Substitutions in a nanobody modelled against a DUF4279 protein

The target was a DUF4279 domain-containing protein from Comamonas, possibly a single domain of it.

Target sequence: MQFDDDYPSCLETYATLRIFSEKLSAAEIAVALGLSATESFSRGDFFGSKGRIRRHSGWLLSTQGLVTSRDGRRHLAWLLDRLRNKAEGLESLRKSGADLDISCYYLSVGQGGPIMSSEQMLELGQLGLDVWWDVYFDSDI

Starting nanobody, numbered sequentially along the chain: EVQLVESGGGVVQPGGSLRLSCVASRIVFEFSPFAWYRQTPGNQRDWLATIPSNGRTFYADSVKGRFTVSRDNAKNTVYLQMNSLRPEDTALYYCRDLRGGYWGQGTLVTVSS

Predicted complex (target, then binder):
């Protein structure tokens, strides 16, 4: 696939696979996928200064800070390169009740939006992964 | 159950300031974008400001320069600092979790002449 890393409608984009579970630890999610997260925490962990307890585990694999491109297809390709042989693990997590999606942050110049390839849409569909578009517009044009 | 609770509304004179708070529970707060809206009777809710998880901020033209949205992930709280308030800012103010689509119940701001 050829990318347009300077895609003119985009100011900034990145993609994150997000997995949240009330039942599994971050370590158990990592084992189910055979992958390391870029950020994770487990249910029962303390957080914040007031001794709050995490009610969900989180396991995130994000292109933010790792992939430099204005083309969302390159961010999805980075994720798909790591996920394409993980369909069974992803399904196991879904059957356990985990909440899974891919969040795509996208800051538009004011006209135009992200491009998705048909091949990537098919692959995401086969993996059972929804994409949520978190789209913003630069109002200073 | 997900709950968003707004507070900090009240009666204030024109030119005054208020700081609204929205405390979220039972969501993974730090990974959700949040927004503030307001509503006057008989009208649709108007978008005011959004703060995504990456910390950027976005504002409607009507409040740009007067209102500031911020968040404190350690407290699961979103704030709206409202300065230079005008009578037309009188409304019920709502926060919203944009990923989950959840709304708070609102907090009333009255700017009295």
């Amino acid at each position: 696939m050829q990318f347009d890393d300077d895609y003119p409608s985009c100011l900034e984009t990145y993609a994150t696979l997000r997995i949240f579970s009330e039942k599994l630890s971050a370590a158990e999610i990592a084992v189910a996928l055979g992958l390391s997260a870029t950020e994770s925490f487990s249910r029962g962990d303390f957080f914040g200064s007031k001794g709050r307890i995490r009610r969900h585990s989180g396991w995130l694999l994000s292109t933010q800070g790792l992939v430099t491109s204005r083309d969302g297809r390159r961010h999805l390709a980075w994720l798909l390169d790591r996920l394409r042989n993980k369909a069974e693990g992803l399904e196991s997590l879904r059957k356990s009740g985990a909440d899974l999606d891919i969040s795509c942050y996208y800051l538009s110049v004011g006209q135009g939006g992200p491009i998705m390839s048909s091949e990537q849409m098919l692959e995401l569909g086969q993996l059972g992964l929804d994409v949520w578009w978190d789209v913003y517009f630069d109002s200073d044009i | 159950e997900v709950q968003l609770v707004e507070s900090g509304g009240g009666v204030v004179q024109p030119g005054g300031s208020l700081r609204l708070s929205c405390v979220a529970s039972r969501i993974v707060f730090e990974f959700s974008p949040f927004a503030w809206y307001r509503q006057t009777p008989g009208n649709q809710r108007d978008w005011l400001a959004t703060i995504p998880s990456n910390g950027r901020t976005f504002y409607a033209d009507s409040v740009k320069g007067r209102f500031t949205v911020s968040r404190d992930n350690a407290k699961n709280t979103v704030y709206l600092q409202m300065n230079s308030l005008r009578p037309e800012d009188t409304a019920l103010y709502y926060c919203r979790d944009l990923r989950g689509g959840y709304w708070g119940q609102g907090t009333l701001v009255t700017v009295s002449s």

All structures and binding effects described here were computed, and none was measured experimentally.

The first candidate combined F31I and P33L in CDR1 with R99A in CDR3, and the modelled interface deteriorated sharply. The binder's Phe31 had rested against target Phe20, Glu39, Phe41 and Leu60, its backbone hydrogen-bonding to Arg18. Binder Pro33 had touched target Trp132, and binder Arg99 had formed a salt bridge with target Asp101. The candidate could not be placed reliably, so the responsible substitution remained unknown.

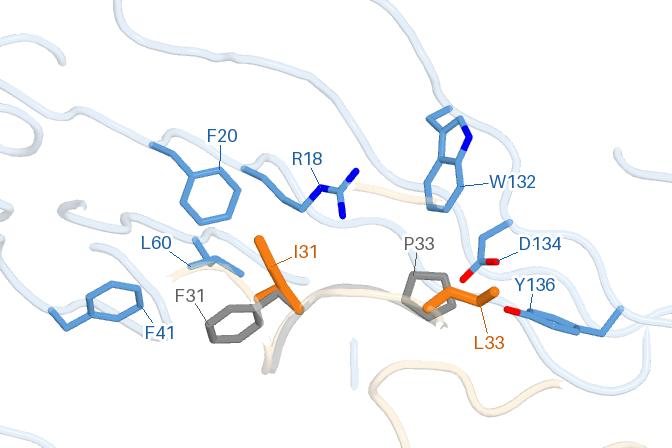
F31I and P33L are overlaid on the earlier pose near target Arg18, Phe20 and Trp132, with old side chains gray, new ones orange and target residues blue. The close-ups each come from a single predicted structure, whose polar contacts are dashed; the text counts only contacts that most of the models share.

With F31Y and the CDR2 substitution F58L, the modelled interface again deteriorated greatly. Tyrosine added a hydroxyl at a largely hydrophobic site, while leucine replaced the ring that had lain against target Leu107 and Tyr136. Either could have disturbed the fit, and no dependable pose emerged.

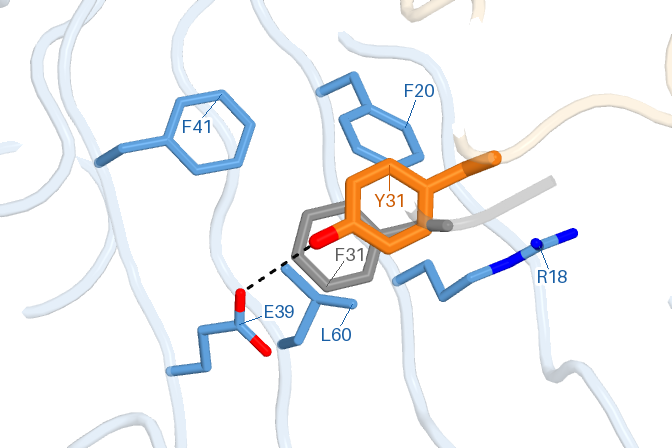
F31Y is shown with target Arg18, Phe20, Glu39, Phe41 and Leu60.

E30W, F31L and F58Y together produced a large deterioration. Tryptophan removed the charge with which binder Glu30, in CDR1, had paired with target Arg54, and the other substitutions altered both aromatic contacts. The binder's position became uncertain.

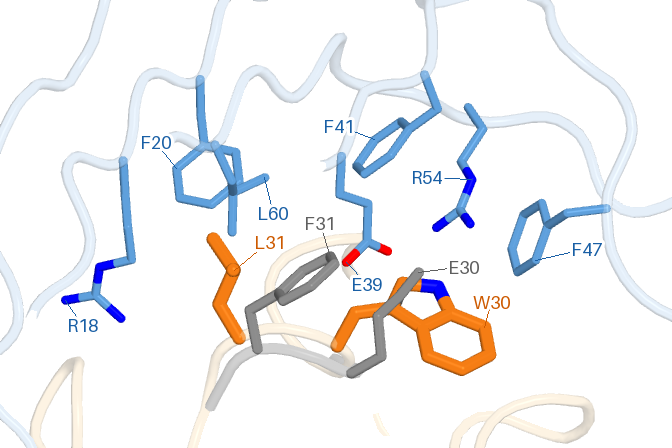
F31L and E30W are overlaid on the earlier pose near target Phe41, Arg54 and Leu60.

The next candidate carried V28S and F58V, and its modelled interface deteriorated severely. Binder Val28, in CDR1, had contacted target Phe20 and His56. Both replacements offered less nonpolar surface, a plausible reason why no convincing pose was found.

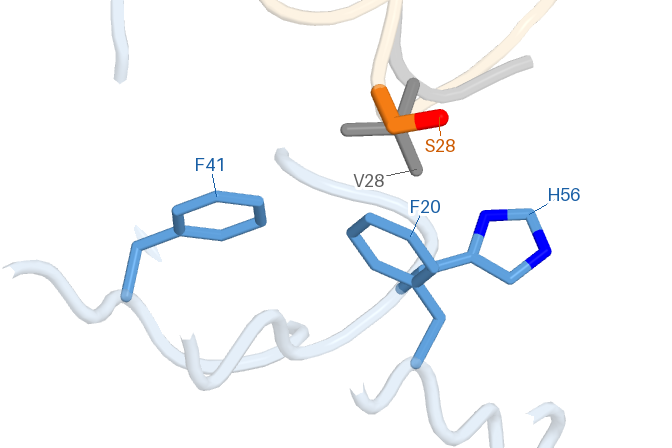
V28S is overlaid on the earlier pose beside target Phe20, Phe41 and His56.

V28I with the CDR3 substitution G101R left the modelled interface essentially unchanged. The binder's Ile28 met target Phe20 and His56 as valine had, and neither residue at binder position 101 engaged the target consistently. The starting sequence remained the best design so far.

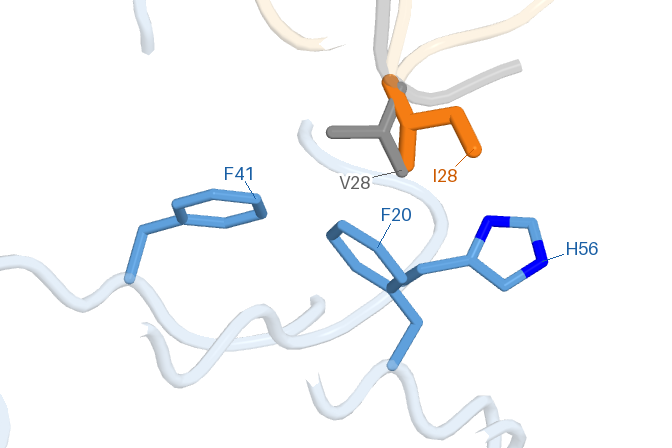
V28I is shown beside target Phe20, Phe41 and His56.

Pairing P33F with T50I in CDR2 caused a marked deterioration. Binder Pro33 and Thr50 had sat against target Trp132 and Tyr136, respectively. The larger side chains may have crowded this surface, although the pose was too uncertain to confirm it.

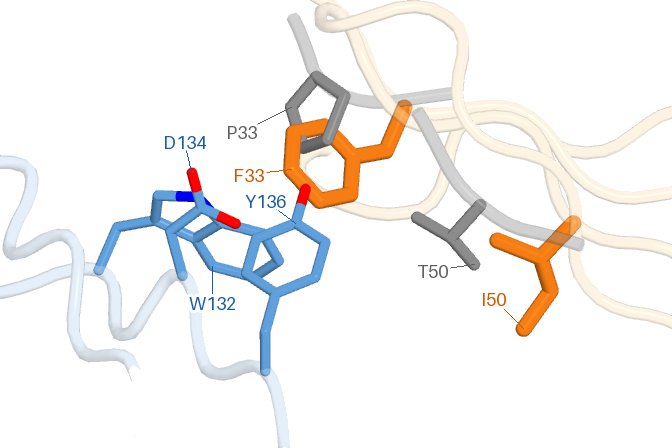
P33F and T50I are shown with target Trp132, Asp134 and Tyr136.

For F31V, P52L and F58A, the modelled interface deteriorated, though less steeply. Binder Pro52, in CDR2, had lain against target Tyr105 and Tyr136. Leucine added bulk there while the other substitutions removed aromatic rings, and the candidate had no reliable placement.

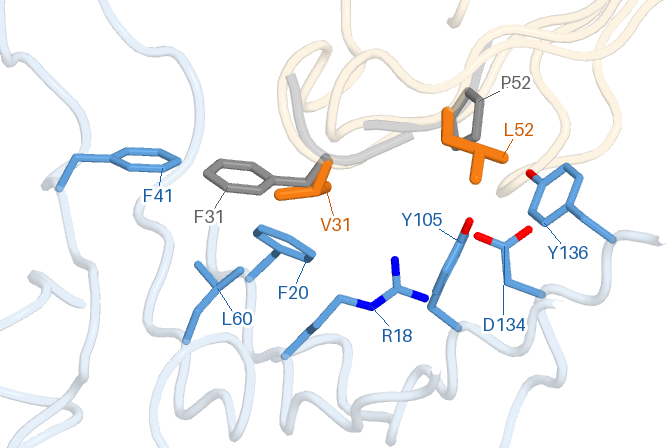
F31V and P52L are overlaid on the earlier pose near target Phe41, Leu60, Tyr105 and Tyr136.

S53D in CDR2, together with R99S, improved the modelled interface. Binder Arg99 had paired with target Asp101 but also stood near the positively charged target Arg18. Serine gave up the salt bridge, hydrogen-bonded to Arg18 and stayed against Trp132, so relief of repulsion may have helped. Binder Asp53, like the serine before it, only grazed target Tyr14, and binder Pro52 and Asn54 lost their packing and hydrogen bond, respectively, with target Tyr105. Both substitutions were carried forward in the new best design so far.

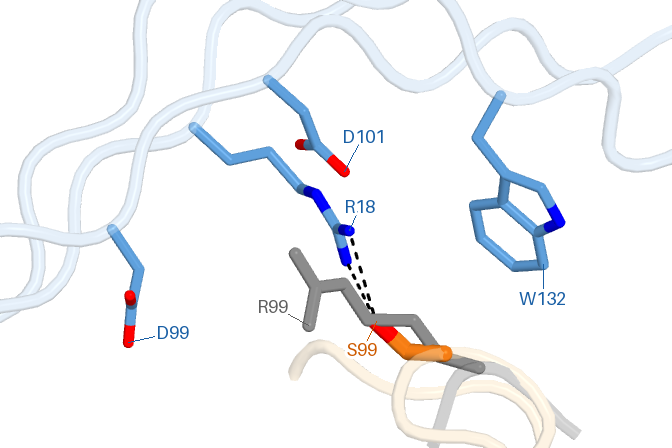
R99S is shown with target Arg18, Asp99, Asp101 and Trp132.

Adding P33N, F58I and S99D made the modelled interface deteriorate heavily, leaving no trustworthy pose. Aspartate at binder position 99 might have attracted target Arg18 but been repelled by target Asp101. The binder's proline against target Trp132 and its ring against Leu107 and Tyr136 were replaced too, so the cause was unresolved.

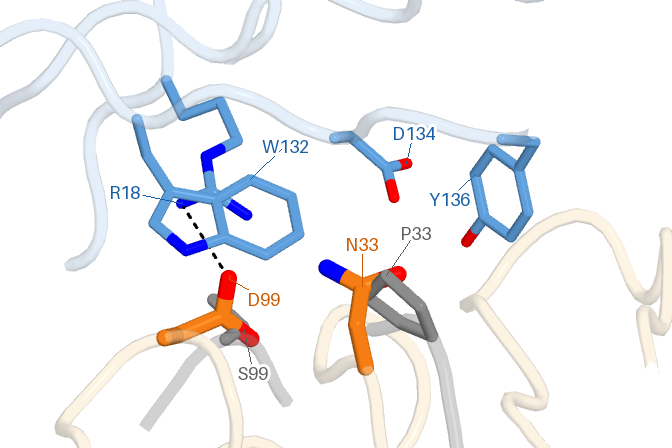
S99D and P33N are shown with target Arg18, Trp132, Asp134 and Tyr136.

The modelled interface improved with V28I, F31N and P33S, all in CDR1. Binder Ile28 kept valine's current contacts with target Phe20 and Phe41 and exchanged His56 for Gly58 and Leu60. Binder Asn31 gave up target Glu39 and Phe41, retained Leu60, and settled against Arg18 with a backbone hydrogen bond. Binder Ser33 traded proline's contact with target Trp132 for hydrogen bonds to Asp134 and Tyr136.

Elsewhere, the backbone of binder Ile27 bonded to target His56, binder Asp53 bonded to target Tyr14, binder Pro52 regained target Tyr105, and binder Arg26 no longer lay near the like-charged target Arg55. The smaller residue at position 31 may have let the loop reseat, but no substitution could be credited alone. All three joined the best design so far.

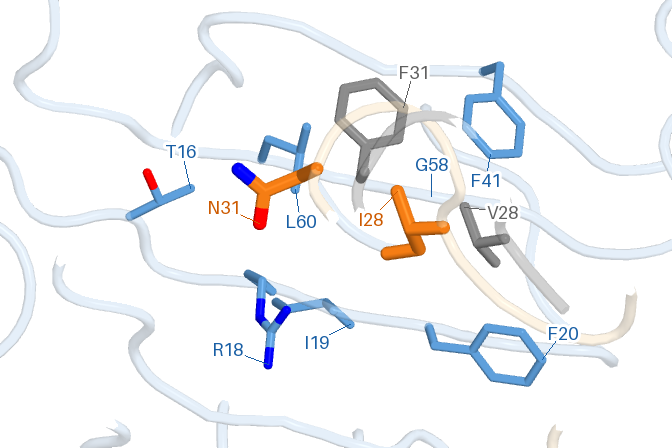
V28I and F31N are shown with target Arg18, Phe20, Phe41, Gly58 and Leu60.

S32A in CDR1 and the reversion S99R brought a further improvement, and both were retained. Neither residue at binder position 32 made a persistent target contact. Binder Ser99 by now touched only target Trp132, whereas arginine kept that contact and restored the salt bridge to Asp101, despite the nearby Arg18. Since both removing and restoring arginine had accompanied gains, its value may have depended on the neighboring CDR1, or the partner substitutions may have been responsible.

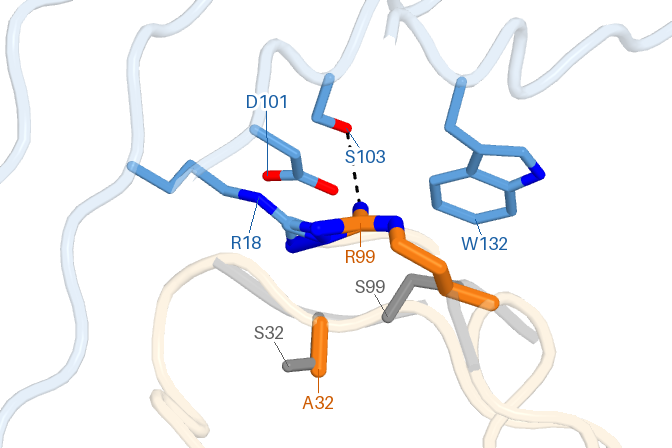
S99R and S32A are shown with target Arg18, Asp101, Ser103 and Trp132.

A large deterioration followed S33L and the CDR3 substitution L98F. Leucine could not reproduce the hydrogen bond from binder Ser33 to target Asp134, and phenylalanine enlarged the side chain lying against target Trp132. Lost bonding or crowding could explain why the binder found no well-defined position.

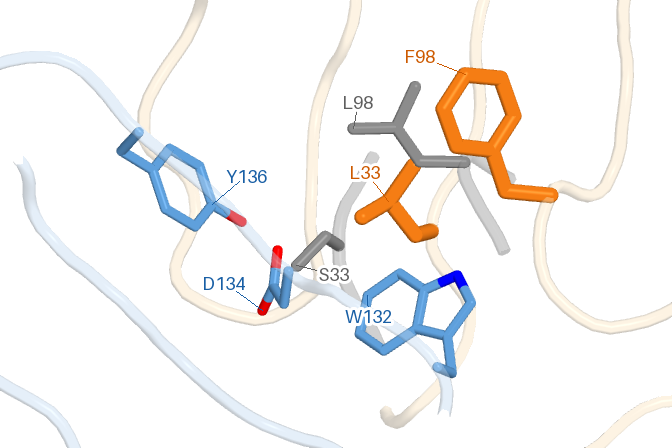
S33L and L98F are shown with target Trp132, Asp134 and Tyr136.

With E30D and R99G, the modelled interface deteriorated substantially. The shorter binder Asp30 lost the salt bridge to target Arg54 yet remained near the like-charged Glu39. Binder Gly99 lost the bridge to target Asp101 and only brushed Trp132. CDR1 also loosened, losing the hydrogen bonds to target His56 and Arg18 and the contact between binder Ile28 and target Leu60.

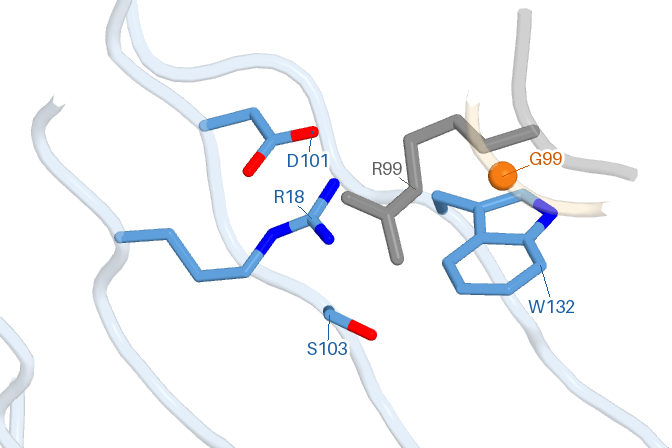
R99G is shown with target Arg18, Asp101, Ser103 and Trp132.

I27L and S33T, both chemically conservative, made the modelled interface deteriorate sharply. Binder Leu27 lost the backbone hydrogen bond to target His56, and binder Thr33 approached target Asp134 only loosely, without serine's hydrogen bond. Binder Ile28 shifted from target Gly58 and Leu60 to His56, and binder Asn31 lost its bond to target Arg18. CDR1 thus appeared sensitive to small changes in side-chain shape.

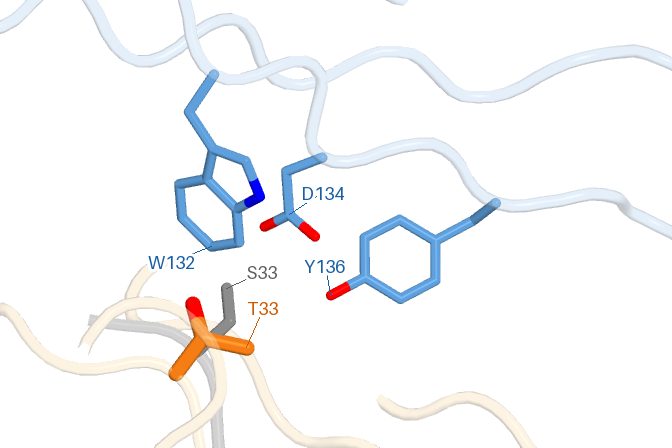
S33T is shown with target Trp132, Asp134 and Tyr136.

The candidate bearing I28V and R99Y showed a pronounced deterioration. Binder Val28 kept target Phe20 and Phe41 but touched His56 instead of Gly58 and Leu60. Binder Tyr99 stayed against target Trp132 and replaced the salt bridge to Asp101 with a hydrogen bond. Binder Ile27 lost its bond to target His56 and binder Asn31 disengaged from target Arg18, again suggesting a displaced CDR1.

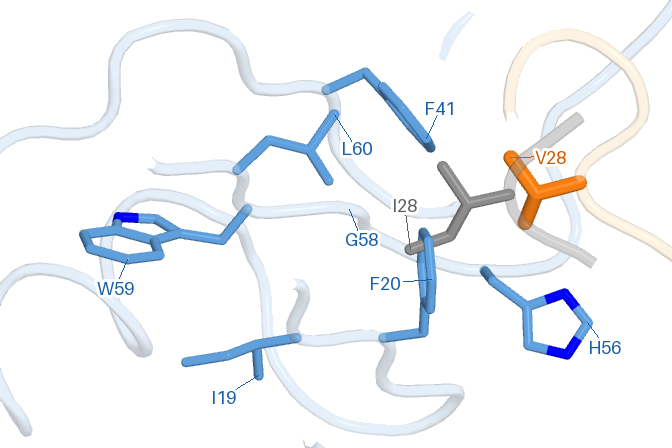
I28V is shown with target Phe20, Phe41, His56, Gly58 and Leu60.

Under E30K and T50Y, the modelled interface deteriorated drastically and the pose became unreliable. Lysine might have suited target Glu39, but it put a positive charge where target Arg54 had found a partner. Tyrosine also added considerable bulk beside target Tyr136.

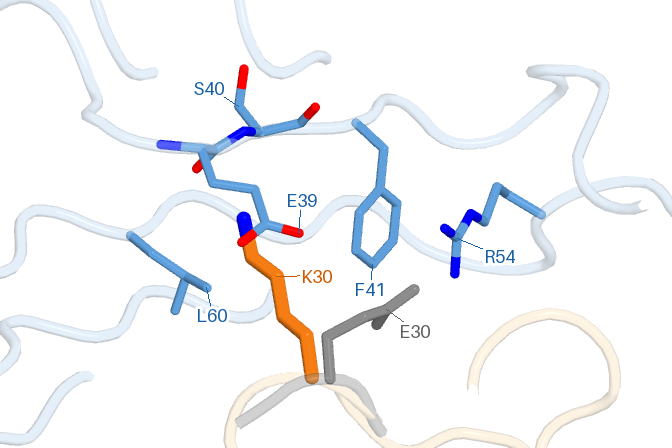
E30K is overlaid on the earlier pose near target Glu39, Phe41 and Arg54.

I28V with the CDR3 substitution G100L also gave a large deterioration. Binder Val28 retained target Phe20, Phe41 and Leu60, losing only Gly58, and binder position 100 had no lasting target contact before or after. These contacts did not explain so large an effect, although replacing glycine may have restricted the CDR3 backbone.

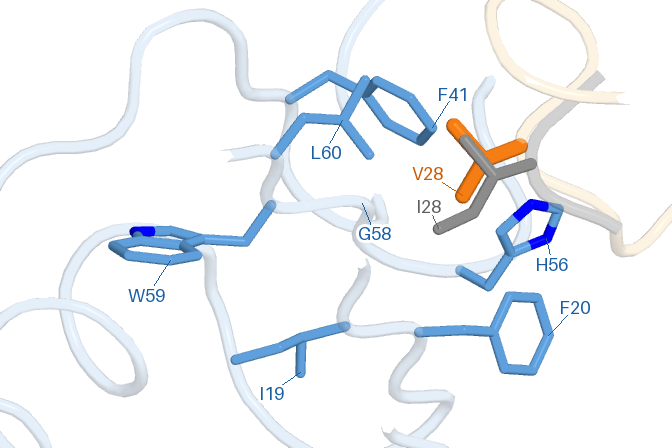
I28V is shown with target Phe20, Phe41, Gly58 and Leu60.

The best design overall carried V28I, F31N, S32A, P33S and S53D, with Arg99 restored. Its interface was confidently predicted and greatly improved over the start.

Final sequence: EVQLVESGGGVVQPGGSLRLSCVASRIIFENASFAWYRQTPGNQRDWLATIPDNGRTFYADSVKGRFTVSRDNAKNTVYLQMNSLRPEDTALYYCRDLRGGYWGQGTLVTVSS

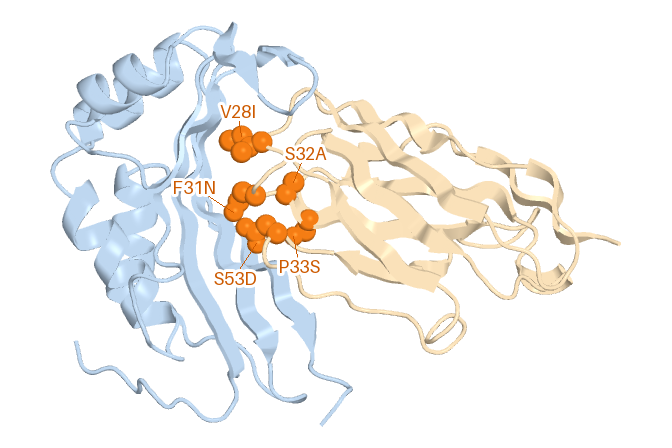
The final complex is shown with the target pale blue, the binder pale orange and side chains differing from the start as orange spheres.

Against this target, the predictions favored a closely fitted CDR1. It had Ile27 with its backbone bonded to target His56, a hydrophobic Ile28 against target Phe20, Phe41, Gly58 and Leu60, a compact polar Asn31 at target Arg18, and a small hydroxyl-bearing Ser33 at target Asp134. Binder Arg26 and Glu30 supplied opposite charges for target Glu22 and Arg54.

In CDR2, the favored design placed Thr50, Pro52 and aromatic Phe58 against the patch formed by target Tyr105, Leu107 and Tyr136. Polar Asp53 and Asn54 bonded to target Tyr14, and binder Arg56 paired with target Glu12. In CDR3, Leu98 and Arg99 covered target Trp132, with the arginine also reaching target Asp101.

The predictions disfavored candidates with bulkier residues at binder positions 33, 50, 52 or 98, a shortened or reversed charge at 30, or any tested replacement of Phe58, and, once CDR1 had been remodelled, those that shortened Ile28 or replaced Arg99. Because substitutions were always tested in combination, these preferences remained inferences about each position.